# A nanobody against a DUF6968 domain-containing protein from Oxalobacteraceae

Target sequence: MKIENPTIIATEEIIWLREDGDEILIQANVGKPYEQVGAWACPAALIGVDGRYPDIVGGSSMQALHLAIRLIRQRLEHLIDAGEVLLYRNDRNCRWDLDSLNTSFGLG

Starting nanobody, numbered sequentially along the chain: EVQLVESGGGLVQPGGSLRLSCTTSTSLDNVLVIGWYRQAPGKQRELVASIYYGGRIYYADSMKGRFTISRDNARNTVFLEMNNLTTEDTAVYYCNADVLEAFRGPIDYWGQGTQVTVSS

A model of the two together, with the target as the first chain:
């Protein structure tokens, strides 16, 4: 399920430098958790990579939020492990690595 | 519980082609990544190709140009088209998926595998 017009509450912008020299702006977005029957759901997206995911379901707003952030971290880790070059938006000389993922998105 | 069912394996001559299928018991809209691994006797299981949510595709370097992964969302099925096969492609091919599950996030599932044998 994907809630219509989610309120985005957090964003991380990442420059994905492609092998051909093209740059893709990745927007890692997390939306406001909302209540469902017997559950909570959290919008999550990696715009520029996979797009908007199904809203991530948890037993509480905290768990839904945590699982959404963890999904985003896991997918960014997949890119880094595959050898993709992810750069900071504000410093193209700095790369994202596992340490920066842990700092910004928490441990996996 | 999600089930992954592979089909399409068999015996083929060198230079031949095969098309493997993997059908999931869940909608592909719930899948973060789905793809193919293979394991030859005495070797480690290796990634062949995968499709991520949103359609991005990854191929292992050794497979580029000969193998094509694709999907049919309406049938919850992922395909691996294998061309110009050699005896080094002989292996059990496994479907693998990370499925987005409520209360758990992505959960890893494996099929039982399908044998591909390339022999004269």
């Amino acid at each position: 399920m994907k809630i219509e017009n989610p309120t985005i509450i957090a964003t991380e912008e990442i420059i994905w430098l492609r092998e051909d020299g093209d740059e893709i702006l990745i927007q890692a977005n997390v939306g406001k958790p909302y209540e469902q029957v017997g559950a909570w759901a959290c919008p999550a997206a990696l715009i520029g990579v996979d797009g908007r995911y199904p809203d991530i379901v948890g037993g509480s707003s905290m768990q839904a939020l945590h699982l959404a952030i963890r999904l985003i971290r896991q997918r960014l880790e997949h890119l880094i492990d595959a050898g993709e070059v992810l750069l900071y938006r504000n410093d193209r000389n700095c790369r994202w690595d596992l340490d920066s993922l842990n700092t910004s998105f928490g441990l996996g | 519980e999600v089930q992954l069912v592979e089909s399409g394996g068999g015996l083929v001559q060198p230079g031949g082609s095969l098309r493997l299928s993997c059908t999931t018991s869940t909608s592909l809209d719930n899948v973060l990544v789905i793809g193919w691994y293979r394991q030859a006797p005495g070797k480690q299981r290796e990634l062949v190709a995968s499709i991520y949510y949103g359609g991005r595709i990854y191929y292992a370097d050794s497979m580029k140009g000969r193998f094509t992964i694709s999907r049919d969302n309406a049938r919850n099925t992922v395909f691996l088209e294998m061309n110009n096969l050699t005896t080094e492609d002989t292996a059990v091919y496994y479907c693998n998926a990370d499925v987005l599950e409520a209360f758990r996030g992505p959960i890893d599932y494996w099929g039982q595998g399908t044998q591909v044998t390339v022999s004269s």

Every structure and outcome here reflects a computational prediction of the interface, not a laboratory measurement.

## CDR2 and the tip of CDR3

The first variant combined Y52L, F103L and R104Y, and was predicted to bind far more weakly than the starting design. Originally, binder Y52 lay against target R75 and H78, F103 covered target A39 and V57–G59, and R104 made a backbone hydrogen bond to target R70. The variant had no reliable pose, so the loss could not be traced to one change.

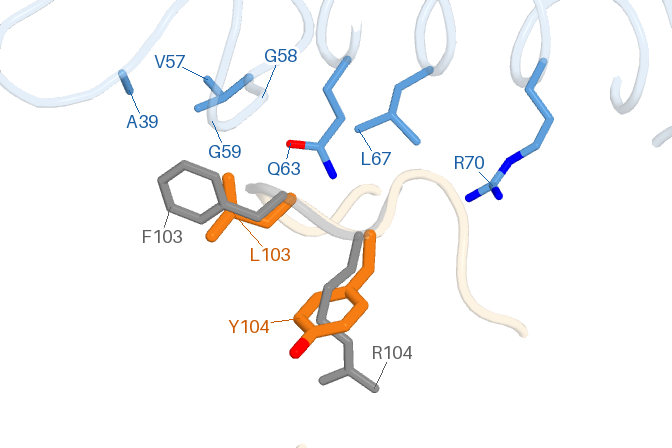
F103L and R104Y near target V57–G59 and R70, with old side chains in gray, new ones in orange and target residues in blue. Here and below, any dashes link polar atoms that lie close in one sampled model; some don't hold up in repeat predictions, and the text doesn't count them.

Y53F with F103R was expected to lower affinity sharply. Binder F53 still packed on target D50, Y53 and P54 but, lacking the hydroxyl, lost the hydrogen bond to target K2. R103 kept the backbone pairing with target V57 and added hydrogen bonds to G38 and Q63, yet gave up packing on A39, V57 and G59. Polar contacts may have been a poor substitute for a flat ring there.

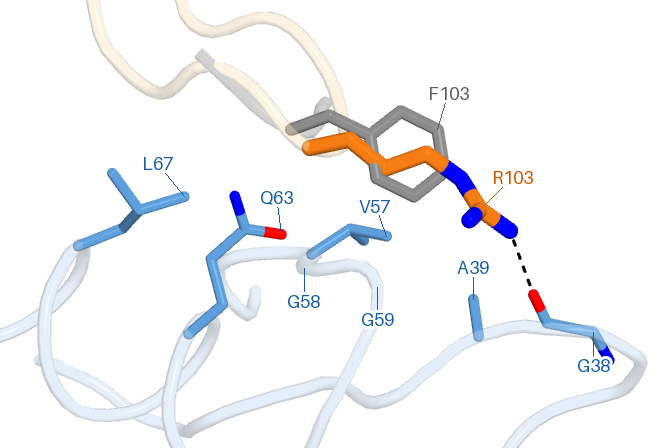
F103R beside target G38, A39, V57–G59 and Q63.

Given Y52Q, Y53V and R56K, the binder was predicted to bind much worse, and no dependable pose emerged. Two CDR2 rings disappeared together with R56, which had packed on target W16 and V49 and hydrogen-bonded to the backbone of G48 and V49. Lysine retained the positive charge that had sat close to target R18.

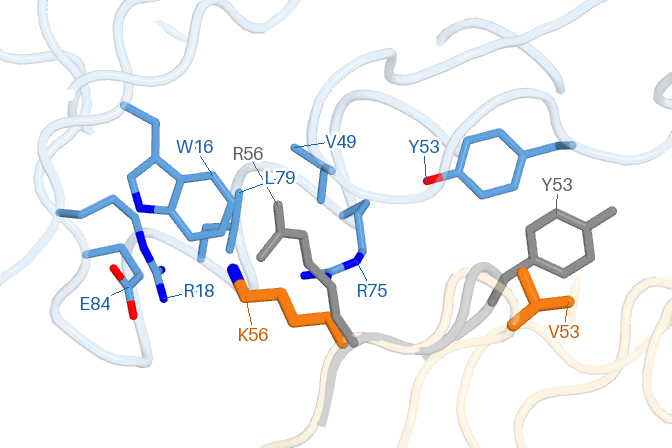
Y53V and R56K near target W16, R18, V49 and Y53, with the variant laid onto the earlier pose.

The next variant carried R56L and F103Y. It was predicted to bind more strongly and became the running best. L56 gave up arginine's hydrogen bonds but kept the packing on target W16 and V49, without a like charge beside R18. Y103 stayed on target V57–G59, lost A39 and gained a backbone hydrogen bond to Q63, while binder Y58 picked up target A82. Relief of charge repulsion was a plausible contributor, though neither change was tested alone.

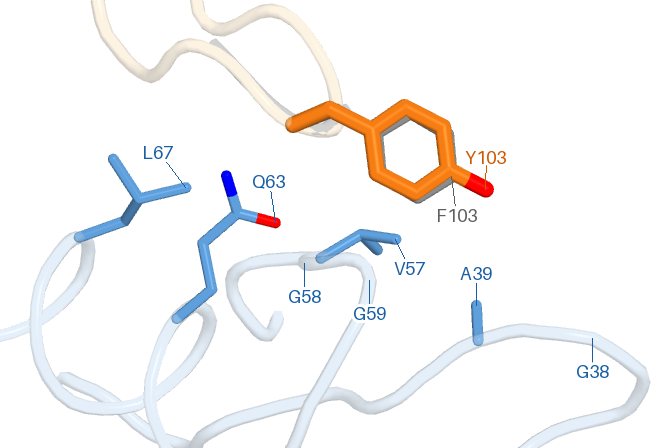
F103Y beside target A39, V57–G59 and Q63.

## The target's helical face and its flanks

L32Y, G54N and L100N together were expected to reduce affinity greatly, and left no trustworthy pose. Binder L32 had packed on target L71 and R75, L100 had packed on target P54 and L71, and G54 had only grazed target D50. A bulky ring and a polar amide may both have fitted poorly around L71.

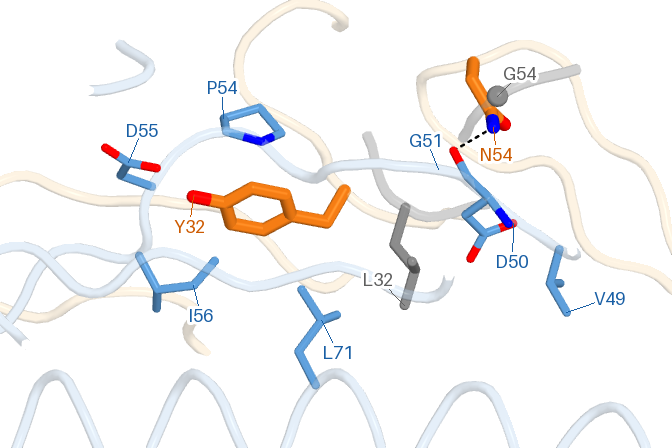
L32Y and G54N near target D50, P54 and L71.

With L56F alone, the binder was predicted to bind far worse. The pose shifted: F56 left the W16 and V49 patch for target A39 and V57, and binder Y52 lost target H78. The larger ring apparently could not be accommodated among these neighbors.

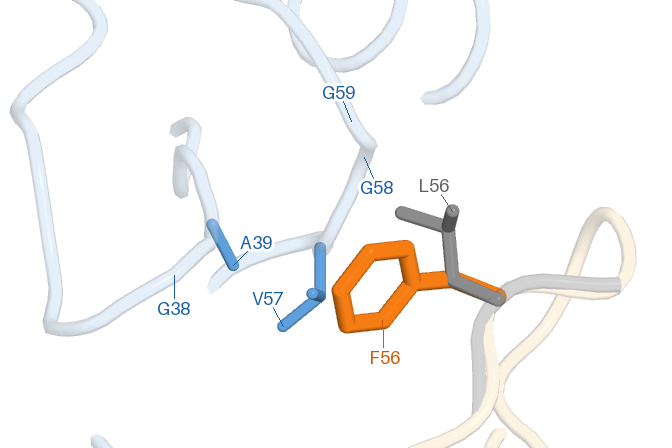
L56F near target A39 and V57, with the old binder laid onto the new pose.

A variant with L32G, Y58R and R104F was modelled as binding far more weakly than the running best, with no reliable placement. Glycine removed the side chain that had met target L71 and R75, and arginine put a charge where Y58 had rested on target A82. R104 had bonded to target R70 through backbone, so its contacts said little about the effect of a ring.

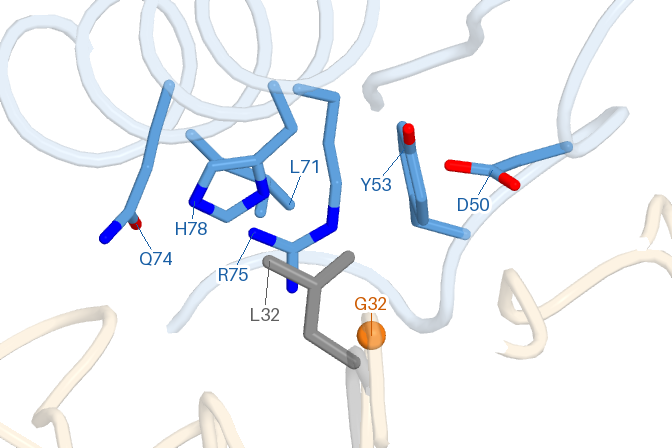
L32G near target L71 and R75.

G105F was expected to lower affinity. Glycine had only brushed target L67 and R70, and phenylalanine packed on both. However, the backbone hydrogen bonds from binder Y103 to target Q63 and from binder R104 to target R70 disappeared, as did Y58's contact with target A82. Filling this space seemed to disturb the surrounding loop.

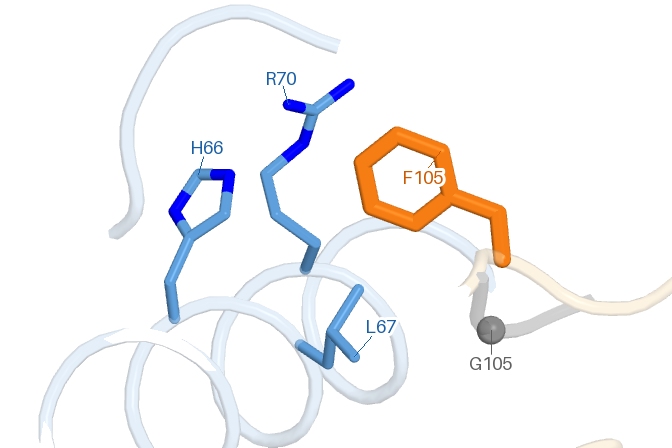
G105F beside target H66, L67 and R70.

Given Y103T and R104W, the binder was predicted to bind much worse and could not be placed with confidence. Threonine was probably too small to cover target V57–G59 as tyrosine had. This was also the third variant with an aromatic residue at binder 104 to lose its pose, although each carried other changes.

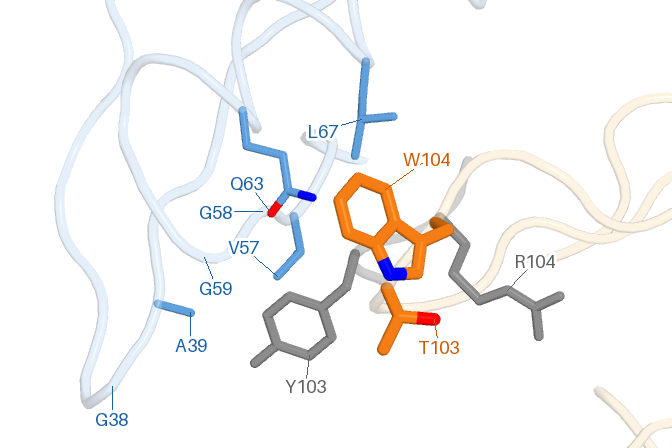
Y103T and R104W near target V57–G59 and Q63, with the variant laid onto the earlier pose.

Y53R with L56N was predicted to bind about as strongly as the running best, and was not carried forward. R53 traded the hydrogen bond to target K2 for a nearby like charge and lost target P54, but packed on target D50 and Y53 and bonded to the backbone of R52. N56 exchanged packing on target W16 and V49 for a hydrogen bond to R75. Binder D29 gained a salt bridge to target K2, while Y103 lost its bond to target Q63. The gains and losses apparently balanced.

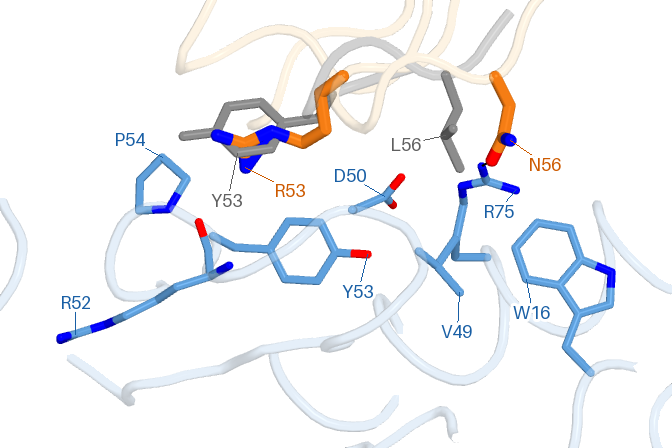
Y53R and L56N near target W16, V49, D50, R52 and R75.

V33T with Y103R was expected to cut affinity severely. Neither residue at binder 33 made steady contact. The binder adopted a different pose, in which R103 abandoned target V57–G59 for a salt bridge with E84 and a hydrogen bond to the backbone of A82. Both variants with arginine at 103 had now fared badly, suggesting that the strand preferred a ring.

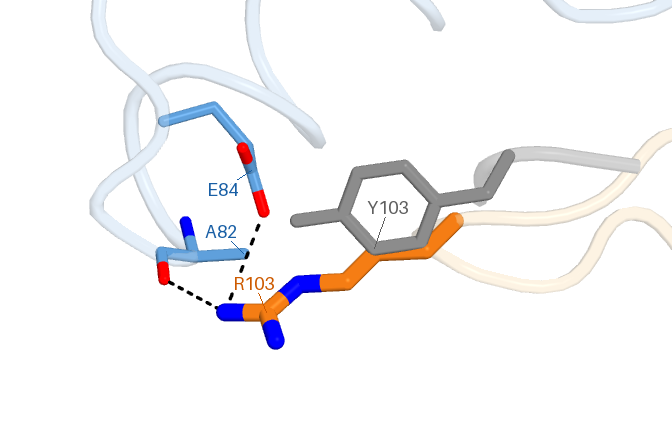
Y103R beside target A82 and E84, with the old binder laid onto the new pose.

With L32V alone, the binder was predicted to bind better, and this became the running best. Valine kept leucine's contacts with target L71 and R75, and binder L100 gained target I56. The shorter hydrophobic side chain may have let CDR3 settle closer while still supplying packing that glycine could not.

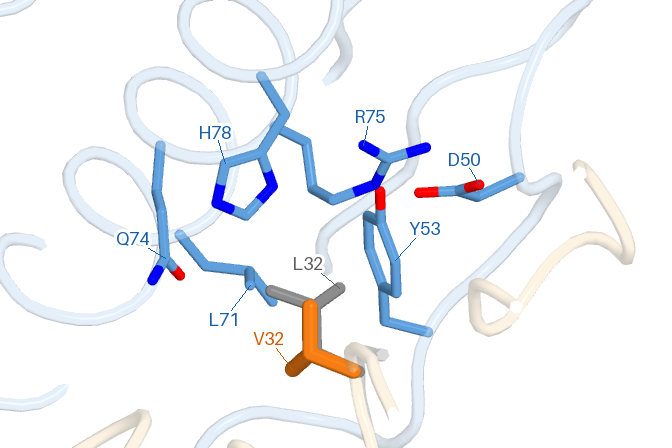
L32V beside target Y53, L71 and R75.

## CDR2 around target W16 and D50, and the flanks of CDR3

A variant with Y52L, L56F and P106A was predicted to bind about as well as the running best, which stayed in place. L52 kept target H78 but lost R75, F56 added target V49 to W16, and A106 only skimmed the helix where proline had packed on target Q74. Binder V32, Y53 and Y58 gained contacts with target Y53, D50 and L79, respectively. Hydrogen bonds from binder Y53 to target R52 and from binder D98 to target Q74 were lost, leaving what looked like an even trade.

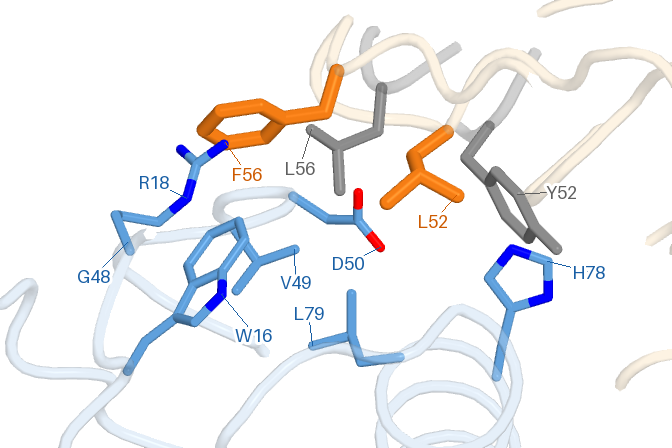
L56F and Y52L near target W16, V49, H78 and L79.

L56F alone, now alongside V32, was expected to lower affinity steeply. F56 packed only on target W16, as leucine had in the running best. Binder Y53 lost its hydrogen bond to the backbone of target R52, and Y58 lost one to target E84. Compared with the preceding variant, this suggested that the ring's fit depended on other changes, perhaps a smaller residue at binder 52.

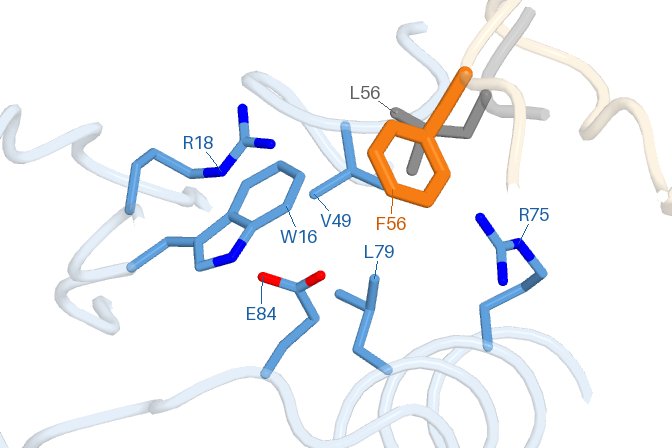
L56F near target W16, R18, V49 and E84.

Given G54N, D98H and P106Q, the binder was predicted to bind far worse, with no credible pose. G54 had made a backbone hydrogen bond to target D50, while D98 had hydrogen-bonded to target Q74 and P106 had packed against it. Replacing glycine and proline could have altered the shapes of both loops, but the individual effects were unresolved.

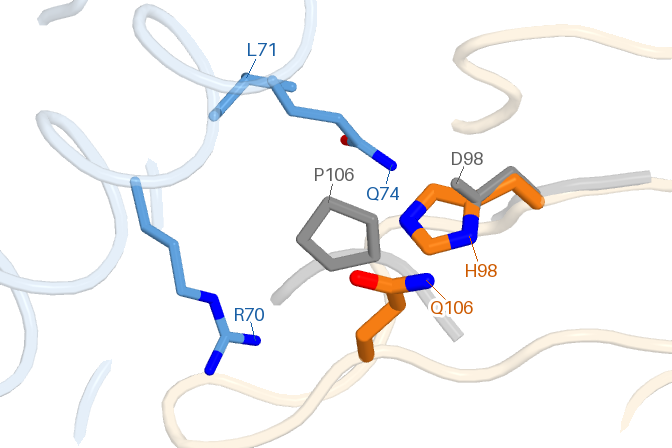
P106Q and D98H near target R70, L71 and Q74, with the variant laid onto the earlier pose.

The combination of G54I, L100V and G105D was modelled as binding far more weakly. Binder I54 packed on target D50 in place of glycine's backbone bond, and V100 kept target P54 but no longer reached I56 or L71. Binder Y52 moved from target R75 and H78 to V49, and binder Y53 lost target D50. A salt bridge from D105 to target R70 and extra packing by binder V32 apparently did not compensate.

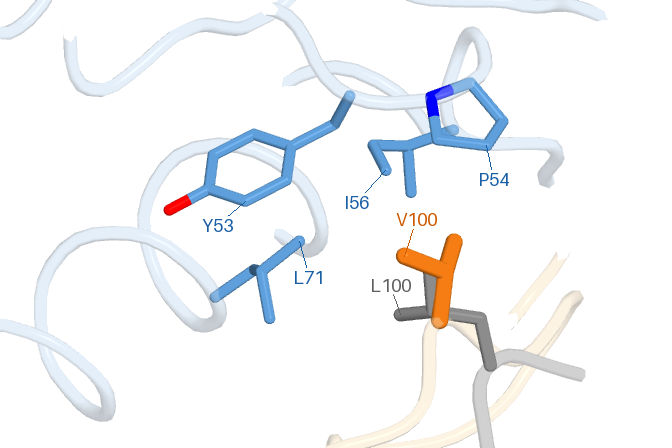
L100V beside target P54, I56 and L71.

Y52L, L56F and Y58I together were expected to raise affinity, and became the running best. L52 made only glancing contacts, but F56 spread across target W16, R18, I24 and V49. I58 replaced tyrosine's A82 contact and E84 hydrogen bond with packing on target W16, L79 and E84. Binder V32 gained target Y53, and V33 gained target R75 and H78, although L100 lost target L71 and the hydrogen bonds to target R52 and Q74 disappeared. Smaller residues at 52 and 58 plausibly made room for the ring, so the gain belonged to the combination.

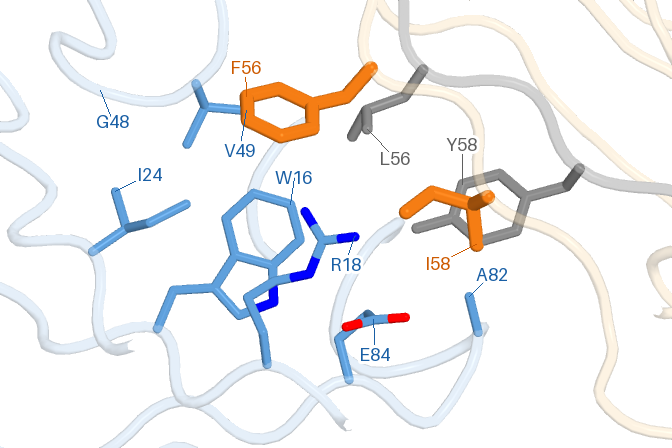
L56F and Y58I near target W16, R18, I24, V49 and E84.

## The interface as a whole

That variant was the overall best, carrying L32V, Y52L, R56F, Y58I and F103Y. It had a confidently modelled interface and was predicted to bind far better than the starting design.

Final sequence: EVQLVESGGGLVQPGGSLRLSCTTSTSLDNVVVIGWYRQAPGKQRELVASILYGGFIIYADSMKGRFTISRDNARNTVFLEMNNLTTEDTAVYYCNADVLEAYRGPIDYWGQGTQVTVSS

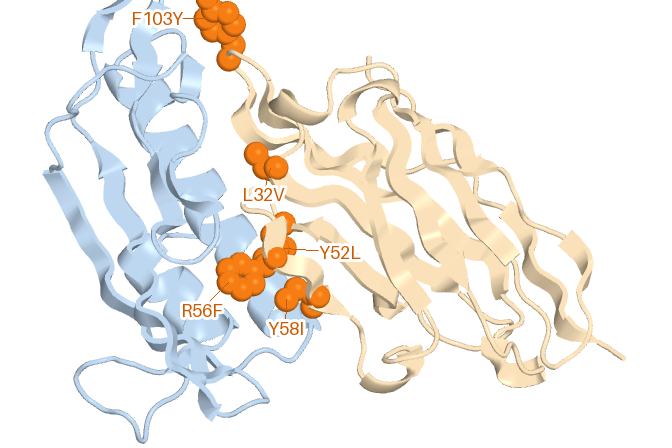
The whole final complex, with the target in pale blue, the binder in pale orange and side chains that differ from the start as orange spheres.

The predictions favored an aromatic residue at binder 103, lying over target A39 and V57–G59 and pairing with the backbone of V57. Around target W16 and V49, they favored hydrophobic, uncharged side chains sized as a group: leucine at binder 56 between tyrosines 52 and 58, or preferably phenylalanine with L52 and I58. On the helical face, they preferred a compact valine at binder 32 against target L71 and R75, with L100 reaching target P54 and I56.

The favored design also kept binder Y53 and G54 making backbone hydrogen bonds to target D50, and R104 making one to target R70. Salt bridges joined binder D98 to target R75 and framework K64 to target E19, though their value was not isolated.

The clearest changes to avoid were phenylalanine at binder 56 without accompanying changes and phenylalanine at 105. The predictions also disfavored non-aromatic residues at 103, rings at 104, and replacements for G54 or L100, but these were only tested in combinations. New contacts were no guarantee of better predicted binding, especially when they came at the cost of existing packing or backbone hydrogen bonds.